# Mutations at the interface of a minibinder and a bacterial BFN domain

This site on a bacterial BFN domain-containing protein asks a binder to cover nonpolar side chains on a set of strands while accommodating the acidic and basic residues of the surrounding loops. The starting design, a 64-residue minibinder, meets it with helix 1, helix 3 and a C-terminal loop.

Target sequence: MVQVELSKIIIDEKRQDQIIVLKEKNGDRQLPIVIGFLEASSIKMKLAGVEPPRPMTHDLLVSTFEGLDAKLERLIIDKMVNNTFHAKLEFKTKGGEIRIIDARPSDGIALAVRTSAAIFVEEDVLKKAAITKIE

Starting design: NHLSKMDRYRLRTLNIILRYGENMGNKELFEIVKSLLEEVRQGKISPKDALFEVWKSGLIPDYQ

Structure prediction before any mutation:
Amino acid sequence: MVQVELSKIIIDEKRQDQIIVLKEKNGDRQLPIVIGFLEASSIKMKLAGVEPPRPMTHDLLVSTFEGLDAKLERLIIDKMVNNTFHAKLEFKTKGGEIRIIDARPSDGIALAVRTSAAIFVEEDVLKKAAITKIE
Amino acid sequence: NHLSKMDRYRLRTLNIILRYGENMGNKELFEIVKSLLEEVRQGKISPKDALFEVWKSGLIPDYQ
């Protein structure tokens, strides 16, 4: 798997479908992912440093798993099924156990930006879906 | 040529960017994406290469 980071977020509040772009940390491949408005807005608010007066859903999720002594270690975008990207949240628990939770990439990214968890994409997904220089 | 599932996803992405350019009043982005979509329709460029040109244009800045 290859480490990526958030490169671009494209939000059109008049539309349901938004775009986030992940870029290889040490490479040129970029992965555009179509996501929902609510998840895109959540990501953008965190990245812009906007503090809501009450915790929103993704803030509450972070407080919940951290309050239960679980740490989000990695987000892994692991496969594409019927043009839908799948992801896994990798948590480390208090006892040092690893727990894997299925998630949408949009929610995983919203959690990763809040926790600074590293984001990874499986090579197979990048080969299928990434944009790179023409050769 | 048959468009792959990935190429249809990329066309969806381009159309979202087109609408974003229009709705945000970014005429330069709108016109570039419109032109790239016409080139794709004509078979001059792939959807993948059209998306790369949009990124390369710098009209959608990296998040900072």

All structures and binding outcomes here are computed rather than measured. Each mutant is made from the best design so far and compared with it. Target residues are labelled as such, and all others belong to the binder.

## I16Y and Y20M

In helix 1, I16 rests against target D17, I19 and V34, and Y20 covers target I10, I11 and D12. The I16Y/Y20M mutant is predicted to bind the target far worse. No reliable complex emerges, so its contacts are unknown. Tyrosine may crowd position 16, or methionine may replace the ring at 20 poorly.

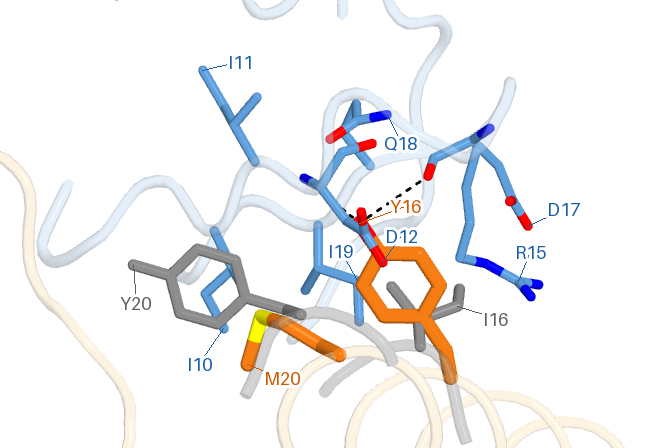
I16Y and Y20M near target I10, D12, D17 and I19, with old side chains gray, new ones orange and target residues blue. Each close-up shows one of several predicted models, with close polar atoms joined by dashes; some don't hold up in repeat predictions, and the text doesn't count them.

## T13K and N23Q

Also in helix 1, T13 touches target I19, while N23 hydrogen-bonds to target D12 and contacts target K14. The binder bearing T13K and N23Q is expected to stick far less well than the starting design. It cannot be placed with confidence. Burying a long, charged lysine against isoleucine is a plausible cause, although N23Q may contribute.

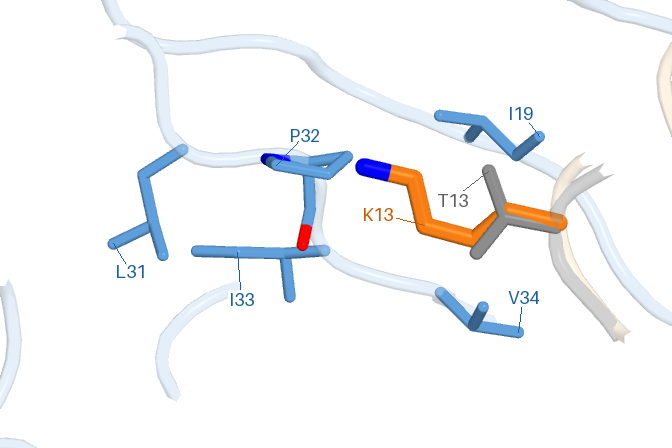
T13K, overlaid on the earlier design's pose, near target I19, P32 and V34.

## R19M

R19, in helix 1, lies against target R15, bringing like charges together. For R19M, the prediction is that binding goes up. Methionine only grazes target D12 and R15, so the gain probably comes from relieving repulsion. R19M is carried forward.

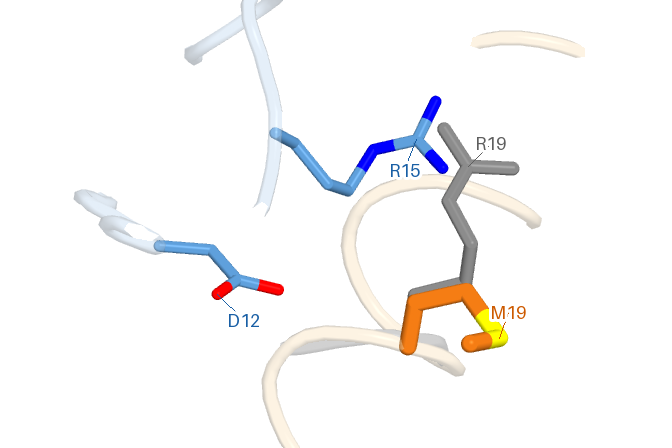
R19M beside target D12 and R15.

## Y9F and W55N

Y9, in helix 1, hydrogen-bonds to the backbone of target V34 and sits among target V34, N83 and F85. W55, in helix 3, spans target K8, I10, V21, Q30 and P32. The computed outcome of Y9F with W55N is a large loss of binding. The mutant has no dependable bound position. It gives up both a bonding hydroxyl and a broad nonpolar ring, and either could be responsible.

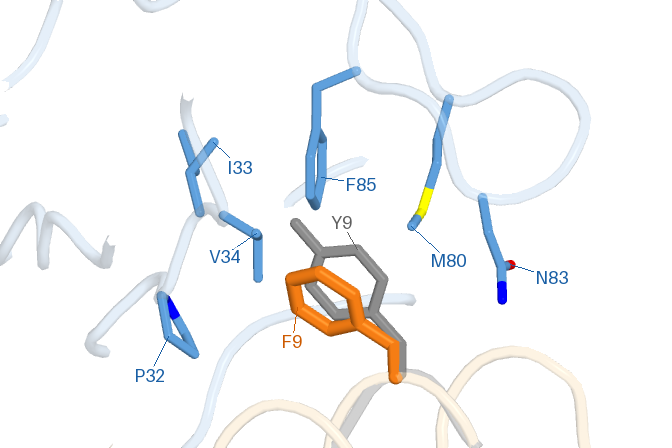
Y9F, overlaid on the earlier design's pose, among target P32, V34, N83 and F85.

## M19D and N23D

M19 lightly touches target D12 and R15, and N23 hydrogen-bonds to target D12. Placed in the best design so far, M19D and N23D leave predicted binding about where it was. Both aspartates form salt bridges with target R15, but D23 sits near the like charge of target D12. I17 also loses contact with target I10, and I60 its backbone hydrogen bond to target K8. These effects may cancel, and the pair is not kept.

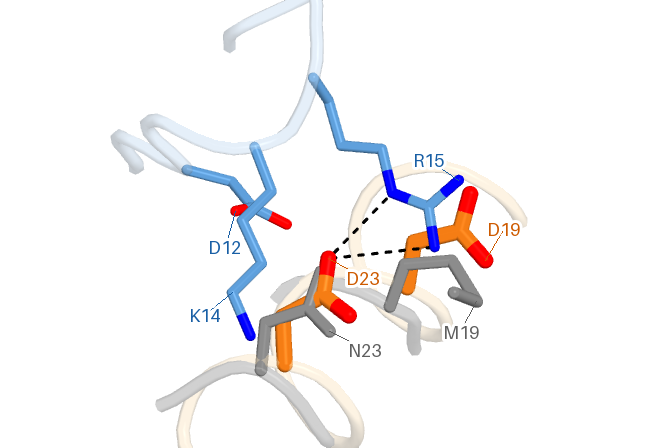
M19D and N23D beside target D12, K14 and R15.

## R10N and T13V

In helix 1, R10 hydrogen-bonds to the backbone of target K128 and leans on target I131, while T13 meets target I19. The R10N/T13V mutant is predicted to bind better. N10 scarcely reaches target I131, but V13 contacts both target I19 and P32. New hydrogen bonds link K5 to target N82 and Y9 to the backbone of target P32, and W55 trades target K8 for target I131.

Valine keeps threonine's branched shape with a methyl in place of the hydroxyl, which plausibly suits this nonpolar patch. Neither mutation is tested alone, and both are carried forward.

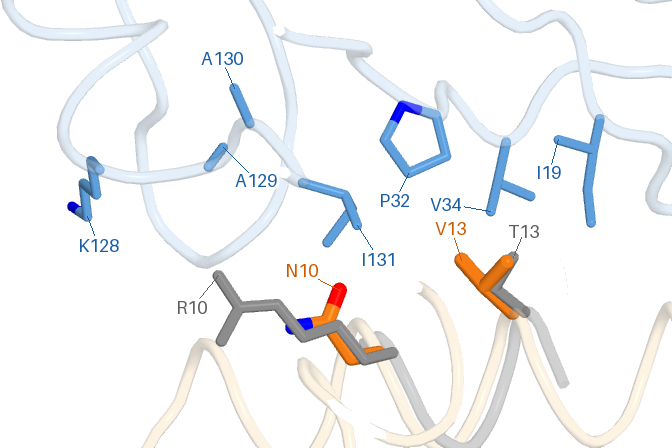
T13V and R10N with target I19, P32, K128 and I131.

## F52W and E53I

In helix 3, F52 lies along target I131, T132 and K133, while E53 has no lasting contact with the target. The binder bearing F52W and E53I is expected to stick about as well as the best design so far. W52 covers the same residues and I53 stays out of contact, which may explain the tie. K5 loses its hydrogen bond to target N82. The pair is not kept.

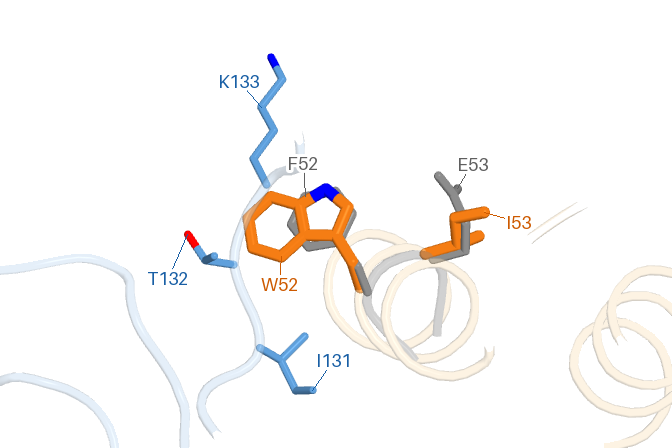
F52W and E53I with target I131, T132 and K133.

## F52N and W55T

F52 covers target I131 to K133, and W55 contacts target I10, V21, Q30, P32 and I131. With F52N and W55T, predicted binding is down. N52 hydrogen-bonds to the backbone of target T132, T55 only brushes target Q30 and I131, and D62 loses its hydrogen bond to target S7. The new polar contact apparently cannot repay the lost aromatic packing.

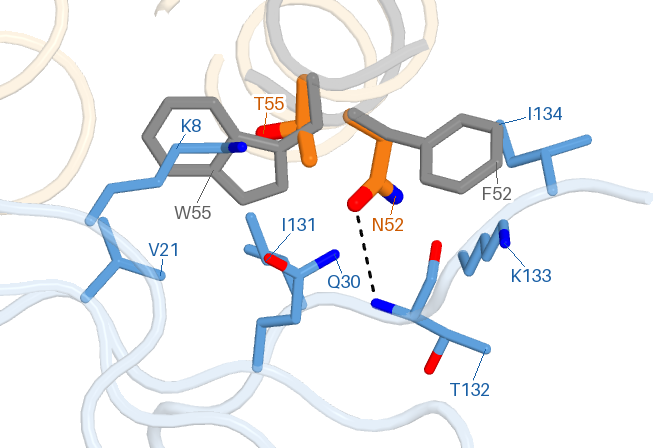
F52N and W55T near target V21, Q30, I131 and T132.

## F52W and W55F

Here the same two rings trade places: F52, along target I131 to K133, becomes tryptophan, and W55, over the target strands, becomes phenylalanine. The modelled outcome is a gain in binding. W52 keeps the contacts of F52, while F55 retains target V21, Q30 and I131 and gives up target I10 and P32.

The contacts alone do not explain the gain. Since F52W made little difference alongside E53I, the smaller ring at 55 may fit better, alone or together with W52. Both mutations are carried forward.

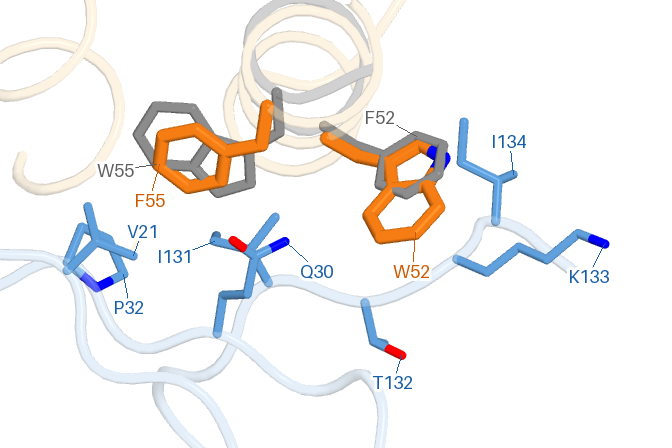
F52W and W55F near target V21, Q30 and I131 to K133.

## Y9L and Y20W

Y9 now hydrogen-bonds to the backbone of target P32 and V34 and nestles among target V34, M80, N83 and F85. Y20 covers target I10 and I11. Placed in the best design so far, Y9L and Y20W shift predicted binding unfavorably.

L9 retains only target F85, whereas W20 contacts target I10 and D12 and hydrogen-bonds to the backbone of target I11. Hydrogen bonds from K5 to target N82 and from D62 to target S7 disappear, as does the contact of N23 with target K14. Losing the tyrosine at 9 seems the likelier cause, though it is not isolated.

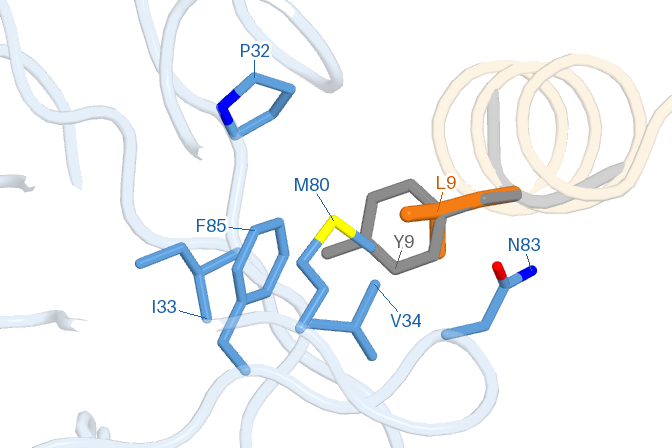
Y9L among target P32, V34, M80, N83 and F85.

## W52Y

W52 rests along target I131, T132 and K133. The W52Y mutant is predicted to bind about equally well. Tyrosine touches the same residues, suggesting that this loop accepts either aromatic ring. W52 stays.

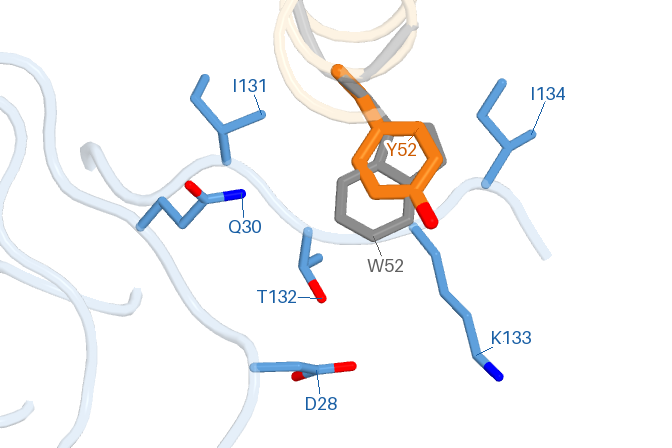
W52Y alongside target I131, T132 and K133.

## Y20S and I60Q

Y20 covers target I10 and I11, and I60, in the C-terminal loop, touches target K8 and I10. The binder bearing Y20S and I60Q is expected to stick less well than the best design so far. S20 hydrogen-bonds to the backbone of target I11, and Q60 keeps the neighbors of I60. M19 and M24 gain contacts with the target's charged loop, but I17 leaves target I19 and D62 loses its bond to target S7. Both mutations put polar groups where nonpolar surface covered target I10, which may account for the loss.

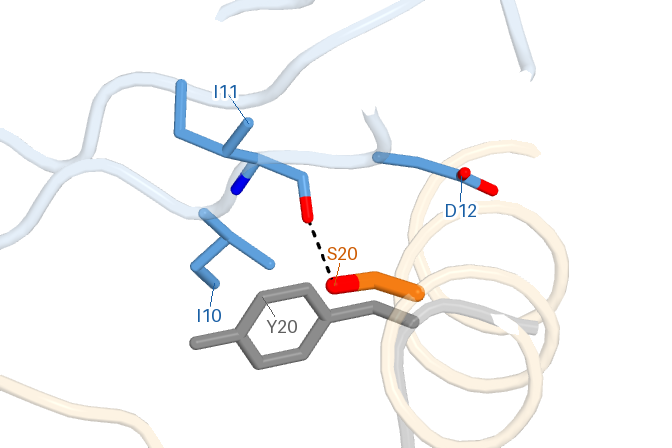
Y20S beside target I10, I11 and D12.

## M19D and P61Y

M19 grazes target D12 and R15, and the loop residue P61 just reaches target K8. For M19D with P61Y, predicted binding is flat. D19 forms a salt bridge with target R15, which I16 now also touches, while Y61 only skims target S7 and K8. The bridge may barely repay the cost of drawing its charges away from water. Neither mutation is kept.

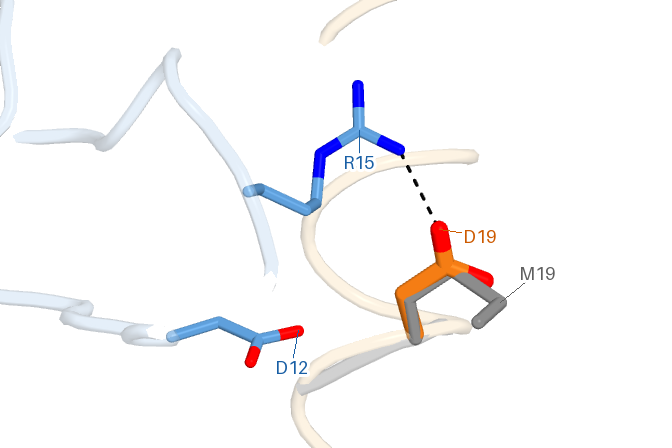
M19D beside target D12 and R15.

## K5A and M24K

These positions lie at opposite ends of helix 1. K5 hydrogen-bonds to target N82 through its side chain and to target N83 through its backbone, while M24 brushes target I11. The computed outcome of K5A with M24K is no real change in binding. A5 keeps only the backbone bond, K24 forms a salt bridge with target E13, and Y20 gains contact with target D12. These changes may be minor or may offset each other, and the pair is not kept.

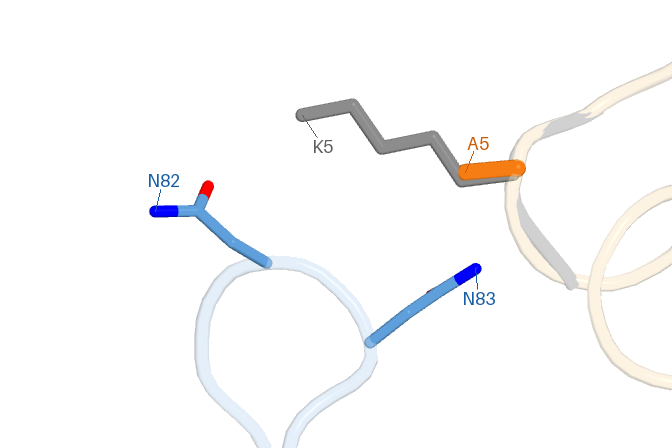
K5A beside target N82 and N83.

## Y9I and V13L

Y9 bonds to the target backbone and contacts target V34, M80, N83 and F85, while V13 sits on target I19 and P32. Introduced into the best design so far, Y9I and V13L shift modelled binding unfavorably. L13 keeps the partners of valine, but I9 touches only target N83, and K5 loses its bonds to target N82 and N83. As with leucine, an aliphatic residue at 9 probably cannot replace the ring and hydroxyl, although a cost from V13L is not excluded.

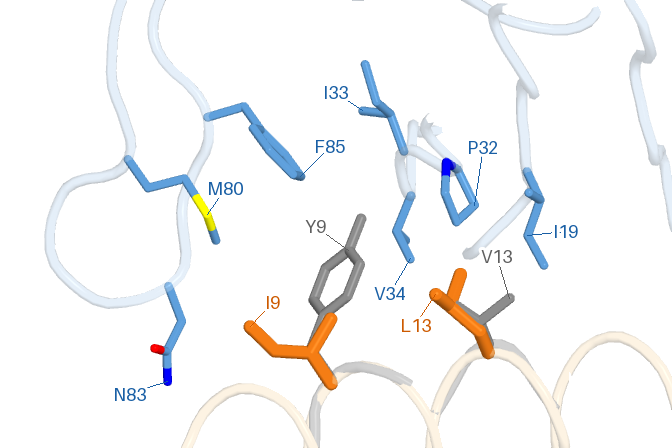
Y9I and V13L among target I19, P32, V34, N83 and F85.

## N10D and W52F

N10 makes slight contact with target I131, and W52 lies along target I131 to K133. The N10D/W52F mutant is predicted to bind far worse. There is no trustworthy complex whose contacts could explain this. Earlier designs accommodate phenylalanine at 52, so suspicion falls on the negative charge at 10, but those designs also had tryptophan at 55.

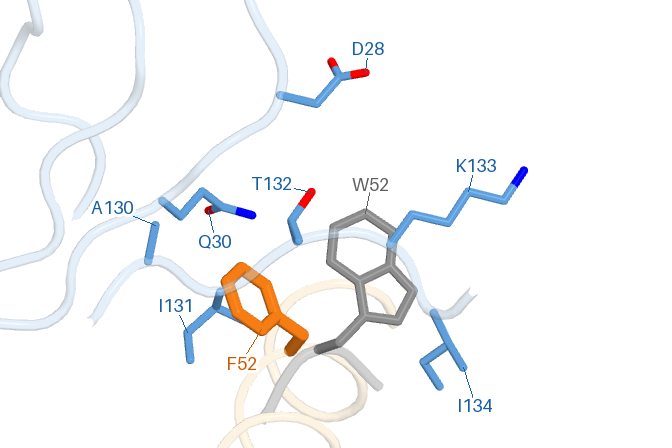
W52F, overlaid on the earlier design's pose, near target I131, T132 and K133.

## I16Q

I16 fits against target D17, I19 and V34. The binder bearing I16Q is expected to stick less well than the best design so far. Q16 contacts target R15, D17 and I19 and hydrogen-bonds to the backbone of target D17, but leaves target V34. M19 settles against target R15, while M6 loses target K128 and I17 loses target I19. Nonpolar packing here appears to be worth more than the added hydrogen bond, and I16 stays.

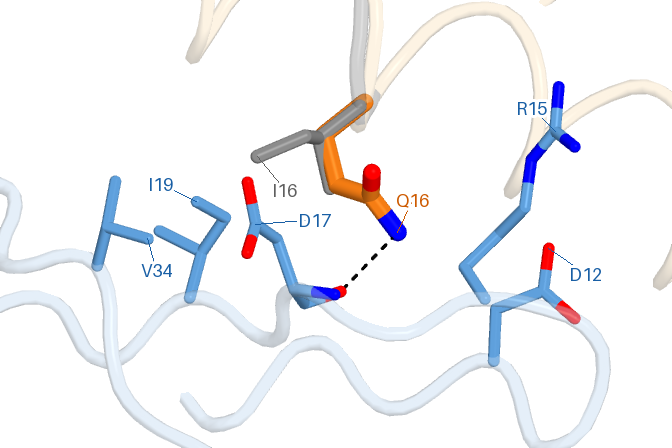
I16Q among target R15, D17, I19 and V34.

## R10N, T13V, R19M, F52W and W55F together

The best design overall carries these five mutations. Its interface is modelled with confidence, and it is predicted to bind far better than the starting design.

Final design: NHLSKMDRYNLRVLNIILMYGENMGNKELFEIVKSLLEEVRQGKISPKDALWEVFKSGLIPDYQ

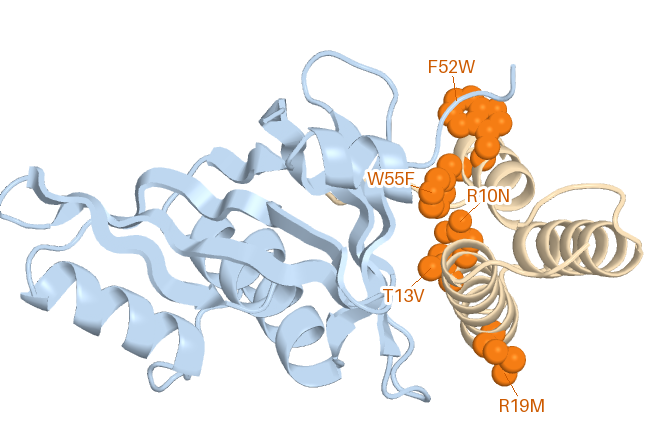
The final complex, with the target pale blue, the binder pale orange and the side chains that differ from the start as orange spheres.

## What this target wants from a binder

The predictions favor a largely nonpolar face on helix 1. Tyrosine suits position 9, where it both packs near target M80 and F85 and bonds to the target backbone. Compact, branched residues suit 13 and 16, over target I19, P32 and V34, while I17, Y20 and I60 cover target I10.

On helix 3, they favor aromatic rings around target I131: tryptophan or tyrosine at 52, paired with phenylalanine at 55. At the edges, R12 pairs with target D17 and D62 with target K8, although neither is tested by mutation. Position 19, beside target R15, can be neutral or acidic, and mutants with extra salt bridges to that loop show no net predicted gain.

The predictions argue most directly against arginine at 19 and glutamine at 16. With less certainty, because the mutations come in pairs, they also disfavor aliphatic residues at 9, aspartate at 10, lysine at 13, tyrosine at 16, and small polar residues in place of the rings at 20, 52 and 55.